# Side-chain substitutions in a minibinder against FliS

The target is the flagellar protein FliS from Sphingomonadales, a member of a family of flagellin export chaperones. Its binding site is an almost entirely helical surface in the C-terminal half of the chain. All structures and outcomes described here are computational predictions, with no assay behind them.

Target sequence: MEGASPHRLVSILYEELQNALAGAIRAREGGQDVAANSQMARAKSILAALEAGLDFDRGGTLATTLCGIYRAMQRQLANTPNDVEKLNEVRSGVANLAESWRALVA

Starting binder, 63 residues: MLSKRSQVIFLLGLAKALIRIGELKNLEEVKAFIREYAEDYGFSEEVYQEAVERAKEVLEENQ

Predicted complex (target, then binder):
């Protein structure tokens, strides 16, 4: 994507993360563990990219808060990868972050 | 130059995310979080109070 702003890139990653989590949940509910594991790996990679992309020099308190949120989500995915209720909690949290992100750049 | 509505949505979305993943567990923690951000961004007391009221509803639902 030529010319994508940093804010737009984060929006795309939030959308992709939501998609990966939804896919993992759907696969767990269907008993398709290989597919679920694949979507979980995708979700973990996206969270790592979001964390790596944080700009603490320009982002201040928000960057610190987002770092904490991303790390907490990563821990929850790592600790409870088969728990659909916990996956839904992460998914809901990402949706809430996306809502805040849109409000900030709107 | 965020509108008041956008200011509330911004604060609320962050607070809701933290509540969902268990990082804010009670009203005192929610209030402290939202106050810190409202002060950092220069948002009004009205924005603070509305964000807290809406976050309280999410906290109660998450119980």
């Amino acid at each position: 994507m030529e010319g994508a702003s940093p804010h737009r890139l984060v929006s795309i990653l939030y959308e992709e993360l939501q998609n990966a989590l939804a896919g993992a949940i759907r696969a767990r509910e269907g008993g398709q563990d290989v597919a679920a594991n694949s979507q979980m790996a995708r979700a973990k990679s996206i969270l790592a990219a979001l964390e790596a992309g944080l700009d603490f020099d320009r982002g201040g308190t928000l960057a610190t808060t987002l770092c904490g949120i991303y790390r907490a989500m990563q821990r929850q995915l790592a600790n409870t990868p088969n728990d659909v209720e916990k996956l839904n909690e992460v998914r809901s949290g990402v949706a809430n972050l996306a809502e805040s992100w849109r409000a900030l750049v709107a | 130059m965020l509108s008041k509505r956008s200011q509330v949505i911004f604060l609320l979305g962050l607070a809701k995310a933290l509540i969902r993943i268990g990082e804010l567990k009670n009203l005192e923690e929610v209030k402290a979080f939202i106050r810190e951000y409202a002060e950092d961004y220069g948002f009004s007391e009205e924005v603070y109070q509305e964000a807290v009221e809406r976050a309280k509803e999410v906290l109660e639902e998450n119980q």

In the starting model, binder helix 1 lies along the target helix running from Ser92 to Leu104 and also reaches target Leu62, Ile69 and Met73. Binder helix 2 meets target Thr61, Leu62 and Thr65. Every substitution is made in the binder, and each trial builds on the current lead, the best design up to that point.

## Helix 1 and the target's C-terminal end

Trial 1. With Phe10Thr in place, predicted binding falls sharply. The binder's Phe10 rests against target Leu62, Ser100 and Leu104, and its backbone hydrogen-bonds to Ser100. The threonine variant yields no reliable model of the complex. A small, polar, β-branched residue probably covers the leucines poorly and is less comfortable in a helix. Phe10 stays.

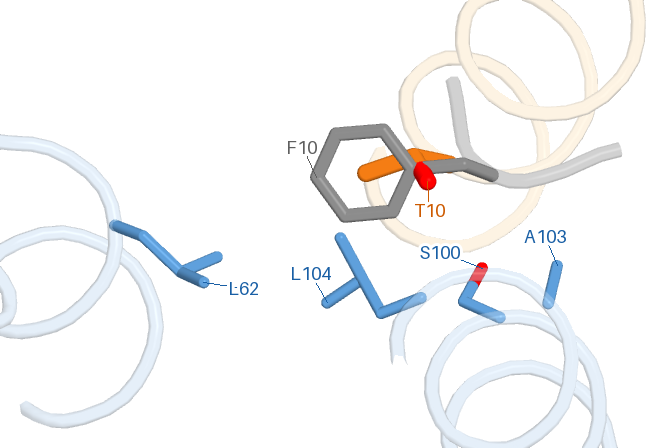
Phe10Thr beside target Leu62, Ser100, Ala103 and Leu104, with the old side chain in gray, the new one in orange and target residues in blue. Only one of the repeated predictions is pictured each time, with dashes for its possible hydrogen bonds; some don't hold up in repeat predictions, and the text doesn't count them.

Trial 2. Predicted binding by the Ser6Asn variant far surpasses that of the current lead. Serine only grazes target Ala103, whereas asparagine sits against it, although binder Leu14 loses a backbone hydrogen bond to target Ser100. The slightly longer side chain may fill a small gap, but this modest change hardly explains so large a gain. The variant becomes the current lead.

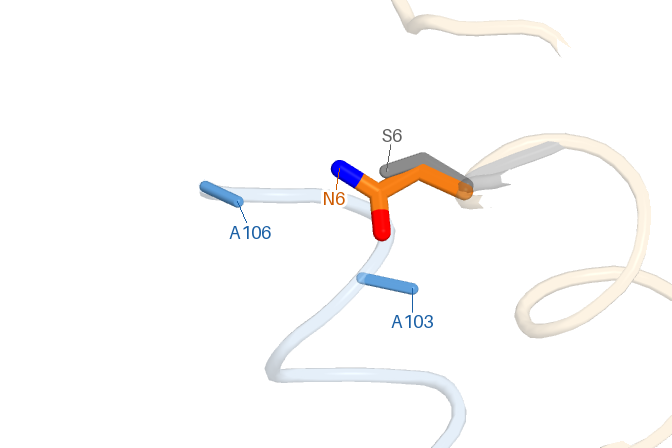
Ser6Asn near target Ala103 and Ala106.

Trial 3. With Phe10Ala applied, binding is expected to be reduced. Alanine keeps the backbone hydrogen bond to target Ser100 and the contact with Leu104, but gives up the ring's packing on Leu62 and Ser100. Binder Tyr37 loses hydrogen bonds to target Thr61 and Thr65, while binder Leu14, Asp40 and Tyr41 gain contacts nearby. Leaving Leu62 less well covered is a plausible cost. Phe10 is retained.

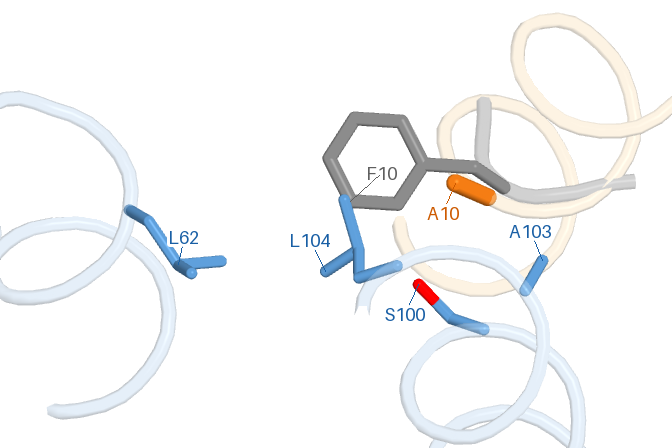
Phe10Ala with target Leu62, Ser100, Ala103 and Leu104.

Trial 4. If Asn6Gln is introduced, the prediction is that binding will weaken greatly. The longer amide only brushes target Ala103, Val105 and Ala106 instead of settling on Ala103, and a new hydrogen bond from binder Asp40 to target Thr61 does not compensate. Since the functional group is unchanged, length or flexibility probably matters here. Asn6 stays.

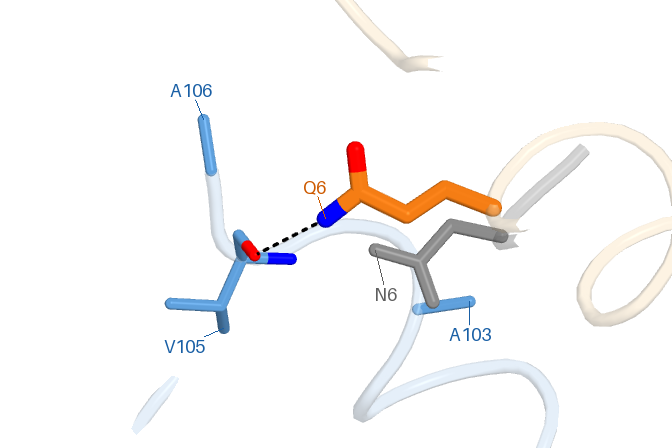
Asn6Gln alongside target Ala103, Val105 and Ala106.

## The middle of helix 1

Trial 5. In our computational screen, Ala17Lys is predicted to weaken binding severely. The alanine methyl lies against target Gly93 and Leu97, where the helices approach closely, and the lysine variant cannot be placed with confidence. There is probably no room for a long side chain, and burying its charge would be costly. Ala17 is kept.

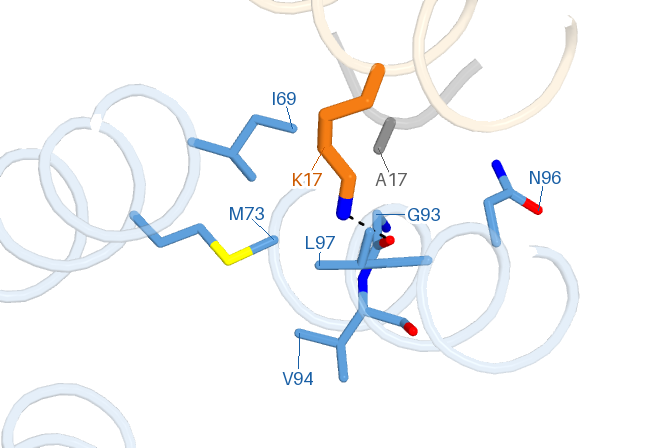
Ala17Lys among target Ile69, Met73, Gly93, Val94, Asn96 and Leu97.

Trial 6. With Leu18Gln in place, modelled binding rises. Both side chains lie against target Ile69, and binder Tyr37 gains a hydrogen bond to the backbone of target Leu62. Glutamine may offer its methylenes to the isoleucine while leaving its amide in solvent, though the contacts do not establish why it is preferred. The variant becomes the current lead.

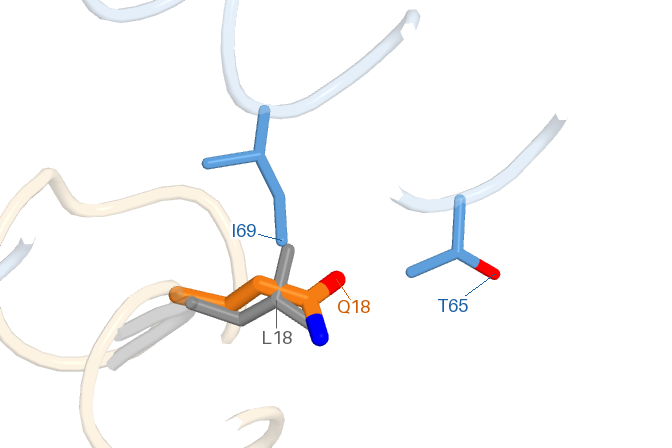
Leu18Gln near target Thr65 and Ile69.

## The binder's N-terminal segment and helix 2

Trial 7. Predicted binding by the Asn6Phe variant trails far behind that of the current lead. Asparagine fits against target Ala103, but no dependable complex emerges with phenylalanine. As with glutamine, the side chain may be too large for the position. Asn6 remains.

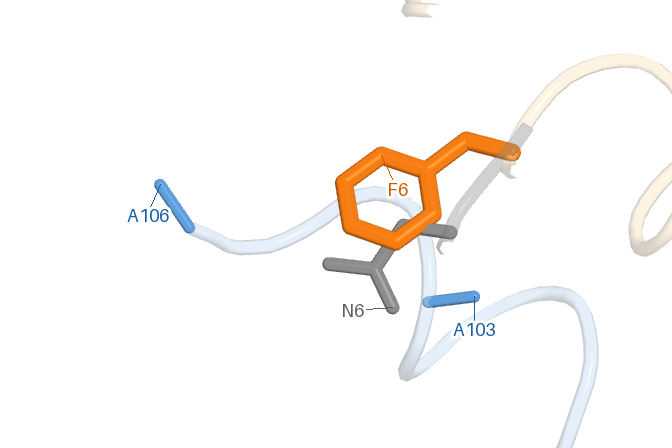
Asn6Phe near target Ala103 and Ala106.

Trial 8. With Ile9Thr, Gln18Leu, Arg20Ala and Tyr37Glu applied together, binding is predicted to be maintained. Binder Thr9 still meets target Glu99 and Ala103, and Leu18 still meets Ile69, although binder Ile21 no longer does. Ala20 keeps target Ser92 but loses arginine's contact with Gly93 and hydrogen bond to Asn96.

Binder Glu37 retains only the hydrogen bond to target Thr65. Binder Asp40 and Tyr41 now lie against target Thr61, and Tyr41 hydrogen-bonds to the Leu62 backbone, so these neighbors may take over part of Tyr37's role. Gains and losses could be cancelling, and none of the substitutions is carried forward.

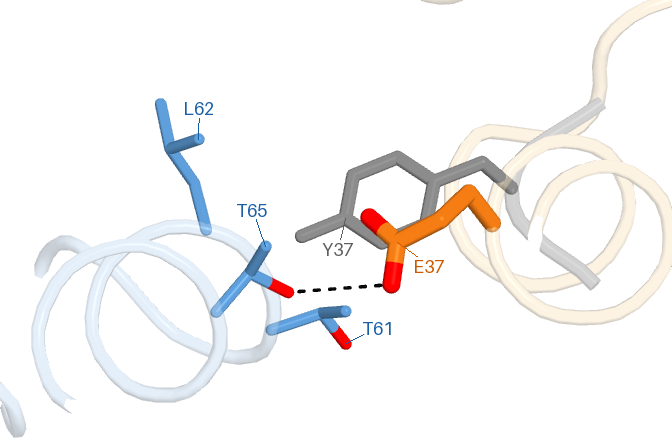
Tyr37Glu with target Thr61, Leu62 and Thr65.

Trial 9. If Leu2Glu is introduced, modelled binding stays about the same. The leucine, in the binder's N-terminal loop, touches target Leu104, whereas glutamate finds no lasting partner. Binder Met1 takes up contact with target Ala103 and Leu104, which may offset the loss. Binder Gly13 gains a backbone hydrogen bond to target Ser100, and Tyr37 loses its bond to Leu62. The lead keeps Leu2.

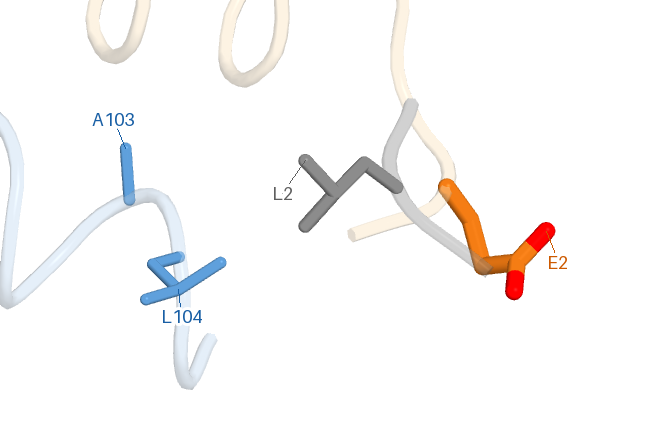
Leu2Glu near target Ala103 and Leu104.

Trial 10. Our calculations predict that Asp40Glu leaves binding essentially unchanged. Aspartate on helix 2 scarcely reaches target Thr61, while the longer glutamate hydrogen-bonds to it. Binder Phe10 meanwhile loses its packing on target Ser100. A hydrogen bond at the rim competes with water and may add little. Asp40 stays.

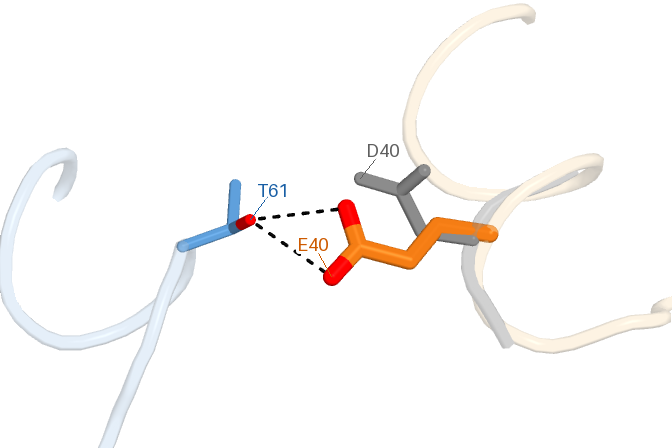
Asp40Glu beside target Thr61.

## Helix 1 and its flanking loops

Trial 11. With Phe10Val, Ala17Glu, Ile21Val and Glu23Arg in place, predicted binding falls steeply. No trustworthy pose is obtained, so only the lead's contacts offer clues. Valine removes the ring from target Leu62 and Leu104, Glu17 brings a charge to Gly93 and Leu97, and Val21 shortens the side chain facing Ile69 and Met73. Arg23 replaces the salt-bridge partner of target Arg75 with a like charge. Any of these could contribute, and the set is discarded.

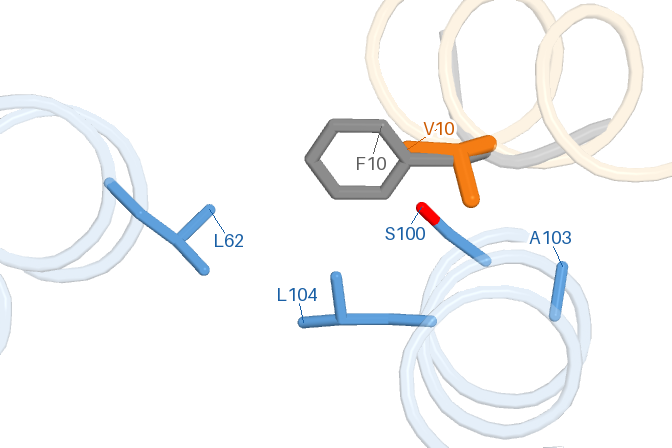
Phe10Val, with the variant laid onto the earlier design's pose, beside target Leu62, Ser100, Ala103 and Leu104.

Trial 12. Computed binding by the Asn6Leu variant lies far below that of the current lead. The fit against target Ala103 gives way to an uncertain pose. Leucine resembles asparagine in shape but is bulkier and nonpolar. Taken with serine, glutamine and phenylalanine, this suggests that the position is selective for both size and polarity. Asn6 is retained.

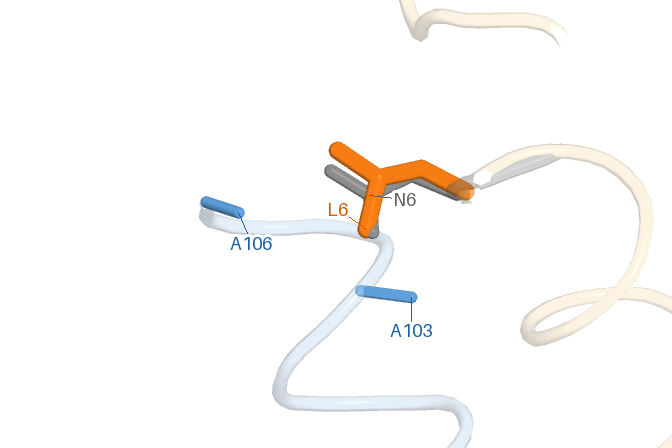
Asn6Leu near target Ala103 and Ala106.

Trial 13. With Leu2Phe, Phe10Tyr, Glu23Arg and Phe33Met applied, binding is expected to be greatly reduced. Binder Phe2 touches target Ala103 as well as Leu104, but Tyr10 loses Leu62 while keeping Ser100 and Leu104. Arg23 leaves target Ala72 and Arg75 for Gly68 and Ile69, forfeiting the salt bridge, and Met33 loses the ring's hold on Thr65. Hydrogen bonds from binder Arg20 to target Asn96 and from Tyr37 to the Leu62 backbone also disappear. The decline cannot be assigned to one substitution, and none is kept.

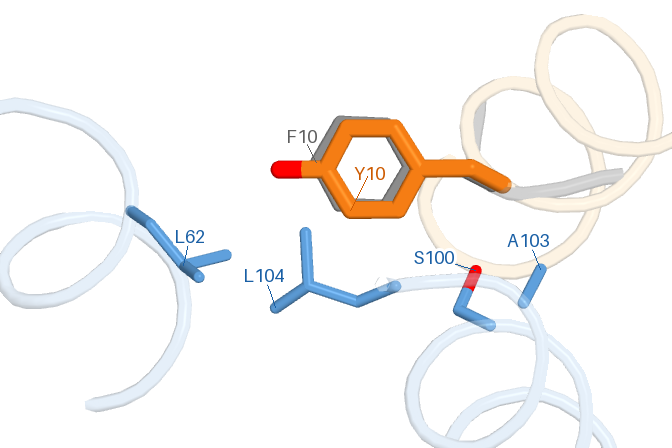
Phe10Tyr with target Leu62, Ser100, Ala103 and Leu104.

Trial 14. If Leu2Tyr is introduced, binding is predicted to remain about the same. Tyrosine leaves target Leu104 and only skims Ala106, and binder Met1 again covers Leu104. Binder Gly13 and Leu14 gain backbone hydrogen bonds to target Ser100, while Tyr37 loses its bond to Leu62 and its packing on Thr65. The flexible terminus seems able to rearrange around quite different residues. Leu2 stays.

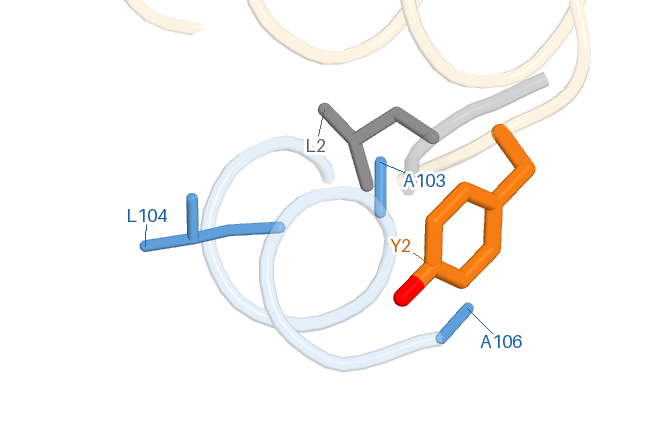
Leu2Tyr near target Ala103, Leu104 and Ala106.

## Helix 2 and the surface around target Thr61

Trial 15. In our computational screen, the combination of Phe10Ala, Glu36Thr, Tyr37Glu and Tyr41Met is predicted to strengthen binding. Binder Ala10 again keeps its backbone bond to target Ser100 and its contact with Leu104 while releasing Leu62. Met41 lies against both leucines, whereas Tyr41 only grazed Leu62. Glu37 gives up tyrosine's bonds to the target backbone and its contact with Leu62, but still rests on Thr61 and hydrogen-bonds to Thr65. Neither residue at position 36 steadily engages the target.

Elsewhere, binder Arg20 gains a hydrogen bond to target Ser92, Asp40 settles on Thr61, and Ile21 loses Ile69. Because Phe10Ala alone was unfavorable, a reasonable inference is that methionine fills space vacated by the ring, although no variant isolates its effect. All four substitutions enter the current lead.

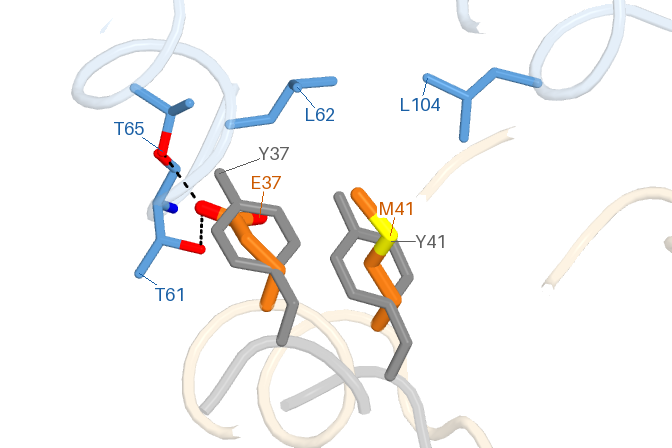
Tyr37Glu and Tyr41Met with target Thr61, Leu62, Thr65 and Leu104.

Trial 16. With Asp40Ser in place, predicted binding stays level. Serine, like aspartate in this lead, both touches and hydrogen-bonds to target Thr61. Together with the glutamate result, this suggests that the position accepts polar side chains of varied length and needs no charge. Asp40 is kept.

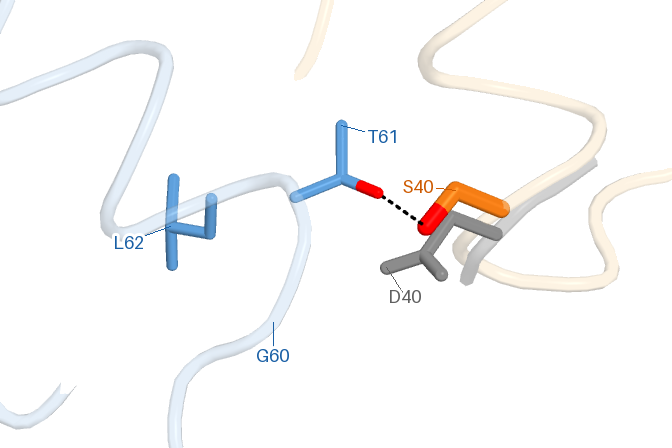
Asp40Ser beside target Gly60, Thr61 and Leu62.

## The face along the target's C-terminal helix

Trial 17. Predicted binding by the variant carrying Gly13Arg, Lys16Ile, Ala17Gly and Met41Trp falls far short of that of the current lead. The complex cannot be modelled with confidence. Arg13 adds bulk where glycine lies just off target Asn96, Leu97 and Ser100, and Ile16 cannot form lysine's salt bridge with Glu99. Gly17 removes the methyl facing Gly93 and Leu97, while Trp41 may crowd Leu62 and Leu104. These possible costs cannot be separated, and the lead is unchanged.

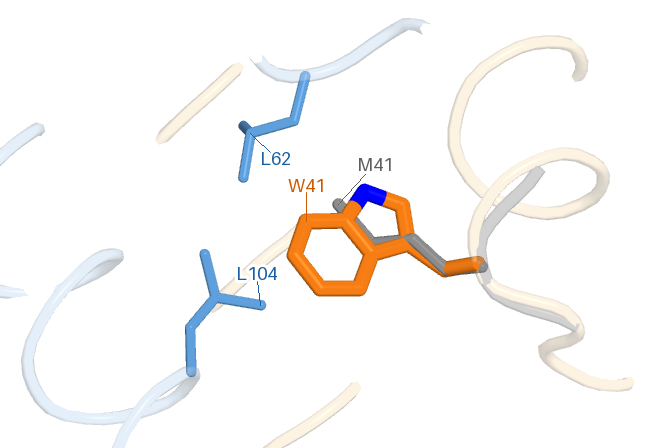
Met41Trp, with the variant superimposed on the earlier design's pose, near target Leu62 and Leu104.

Trial 18. With Gly13Ala applied, binding is expected to be sharply reduced. Glycine makes only faint contact with target Asn96, Leu97 and Ser100, yet adding one methyl leaves no credible pose. Alanine normally stabilizes a helix, so the likelier cause is steric: the absence of a side chain may let the two helices approach closely. Gly13 stays.

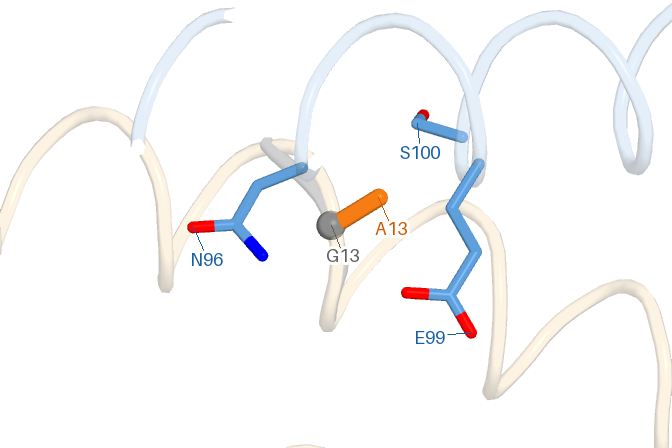
Gly13Ala, with the variant laid onto the earlier design's pose, beside target Asn96, Glu99 and Ser100.

Trial 19. If Leu2Trp, Arg20Ser, Phe33Met and Thr36Ala are introduced, the prediction is that binding will weaken greatly. Binder Trp2 preserves the contact with target Leu104, and Ala36 just brushes Thr61. Ser20 still touches target Ser92, but trades arginine's hydrogen bond to it and packing on Gly93 for bonds to the backbone of Glu89 and Gly93. Met33 again loses target Thr65, and the salt bridge from binder Lys16 to target Glu99 disappears. These last two losses may matter, but neither is isolated. The set is not adopted.

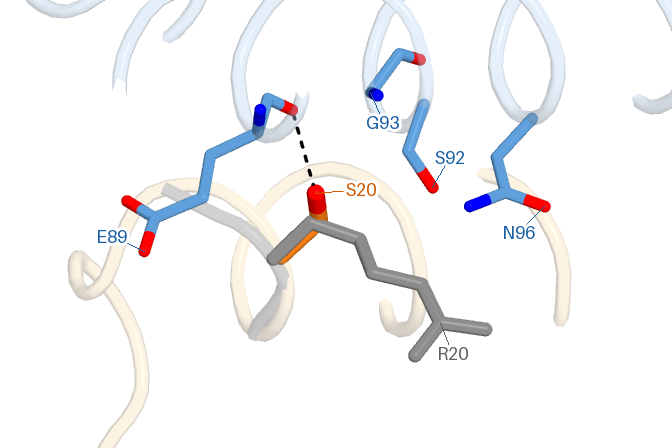
Arg20Ser with target Glu89, Ser92, Gly93 and Asn96.

## The interface as a whole

The best design overall comes from trial 15 and carries Ser6Asn, Phe10Ala, Leu18Gln, Glu36Thr, Tyr37Glu and Tyr41Met. Its interface is modelled with confidence, and it is predicted to bind far better than the starting design.

Final sequence: MLSKRNQVIALLGLAKAQIRIGELKNLEEVKAFIRTEAEDMGFSEEVYQEAVERAKEVLEENQ

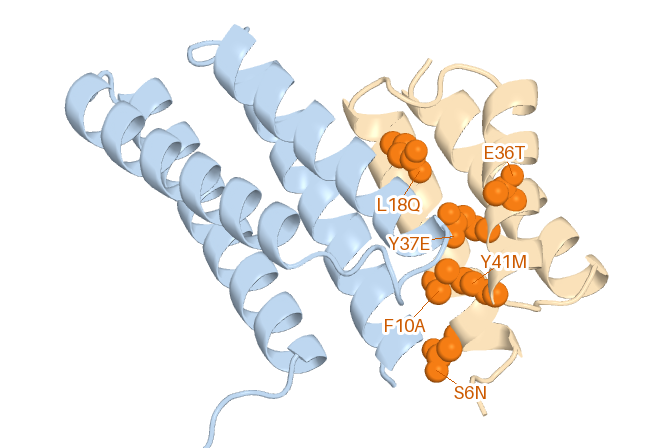
The final complex, with the target in pale blue, the binder in pale orange and side chains that differ from the start as orange spheres.

The predictions favor a closely fitted helix 1, with glycine at binder position 13, alanine at 17 against target Gly93 and Leu97, and asparagine at 6 against Ala103. Larger side chains are best avoided at all three. Target Leu62 and Leu104 appear to need nonpolar cover, supplied by binder Phe10 or, in the remodelled helix 2 background, by Ala10 with Met41, with Leu14 also on Leu62. Shrinking position 10 alone is disfavored. Glutamine is preferred to leucine at binder position 18, beside target Ile69.

Around this core, the favored design keeps salt bridges from binder Lys16 to target Glu99 and from Glu23 to Arg75, along with Ile21 on Met73 and Phe33 on Thr65. Variants replacing these residues are all predicted to bind much more weakly, although each carries other substitutions too. Polar residues at binder positions 37 and 40 suit target Thr65 and Thr61, and positions 2 and 40 offer the clearest freedom to vary the sequence with little change in predicted binding.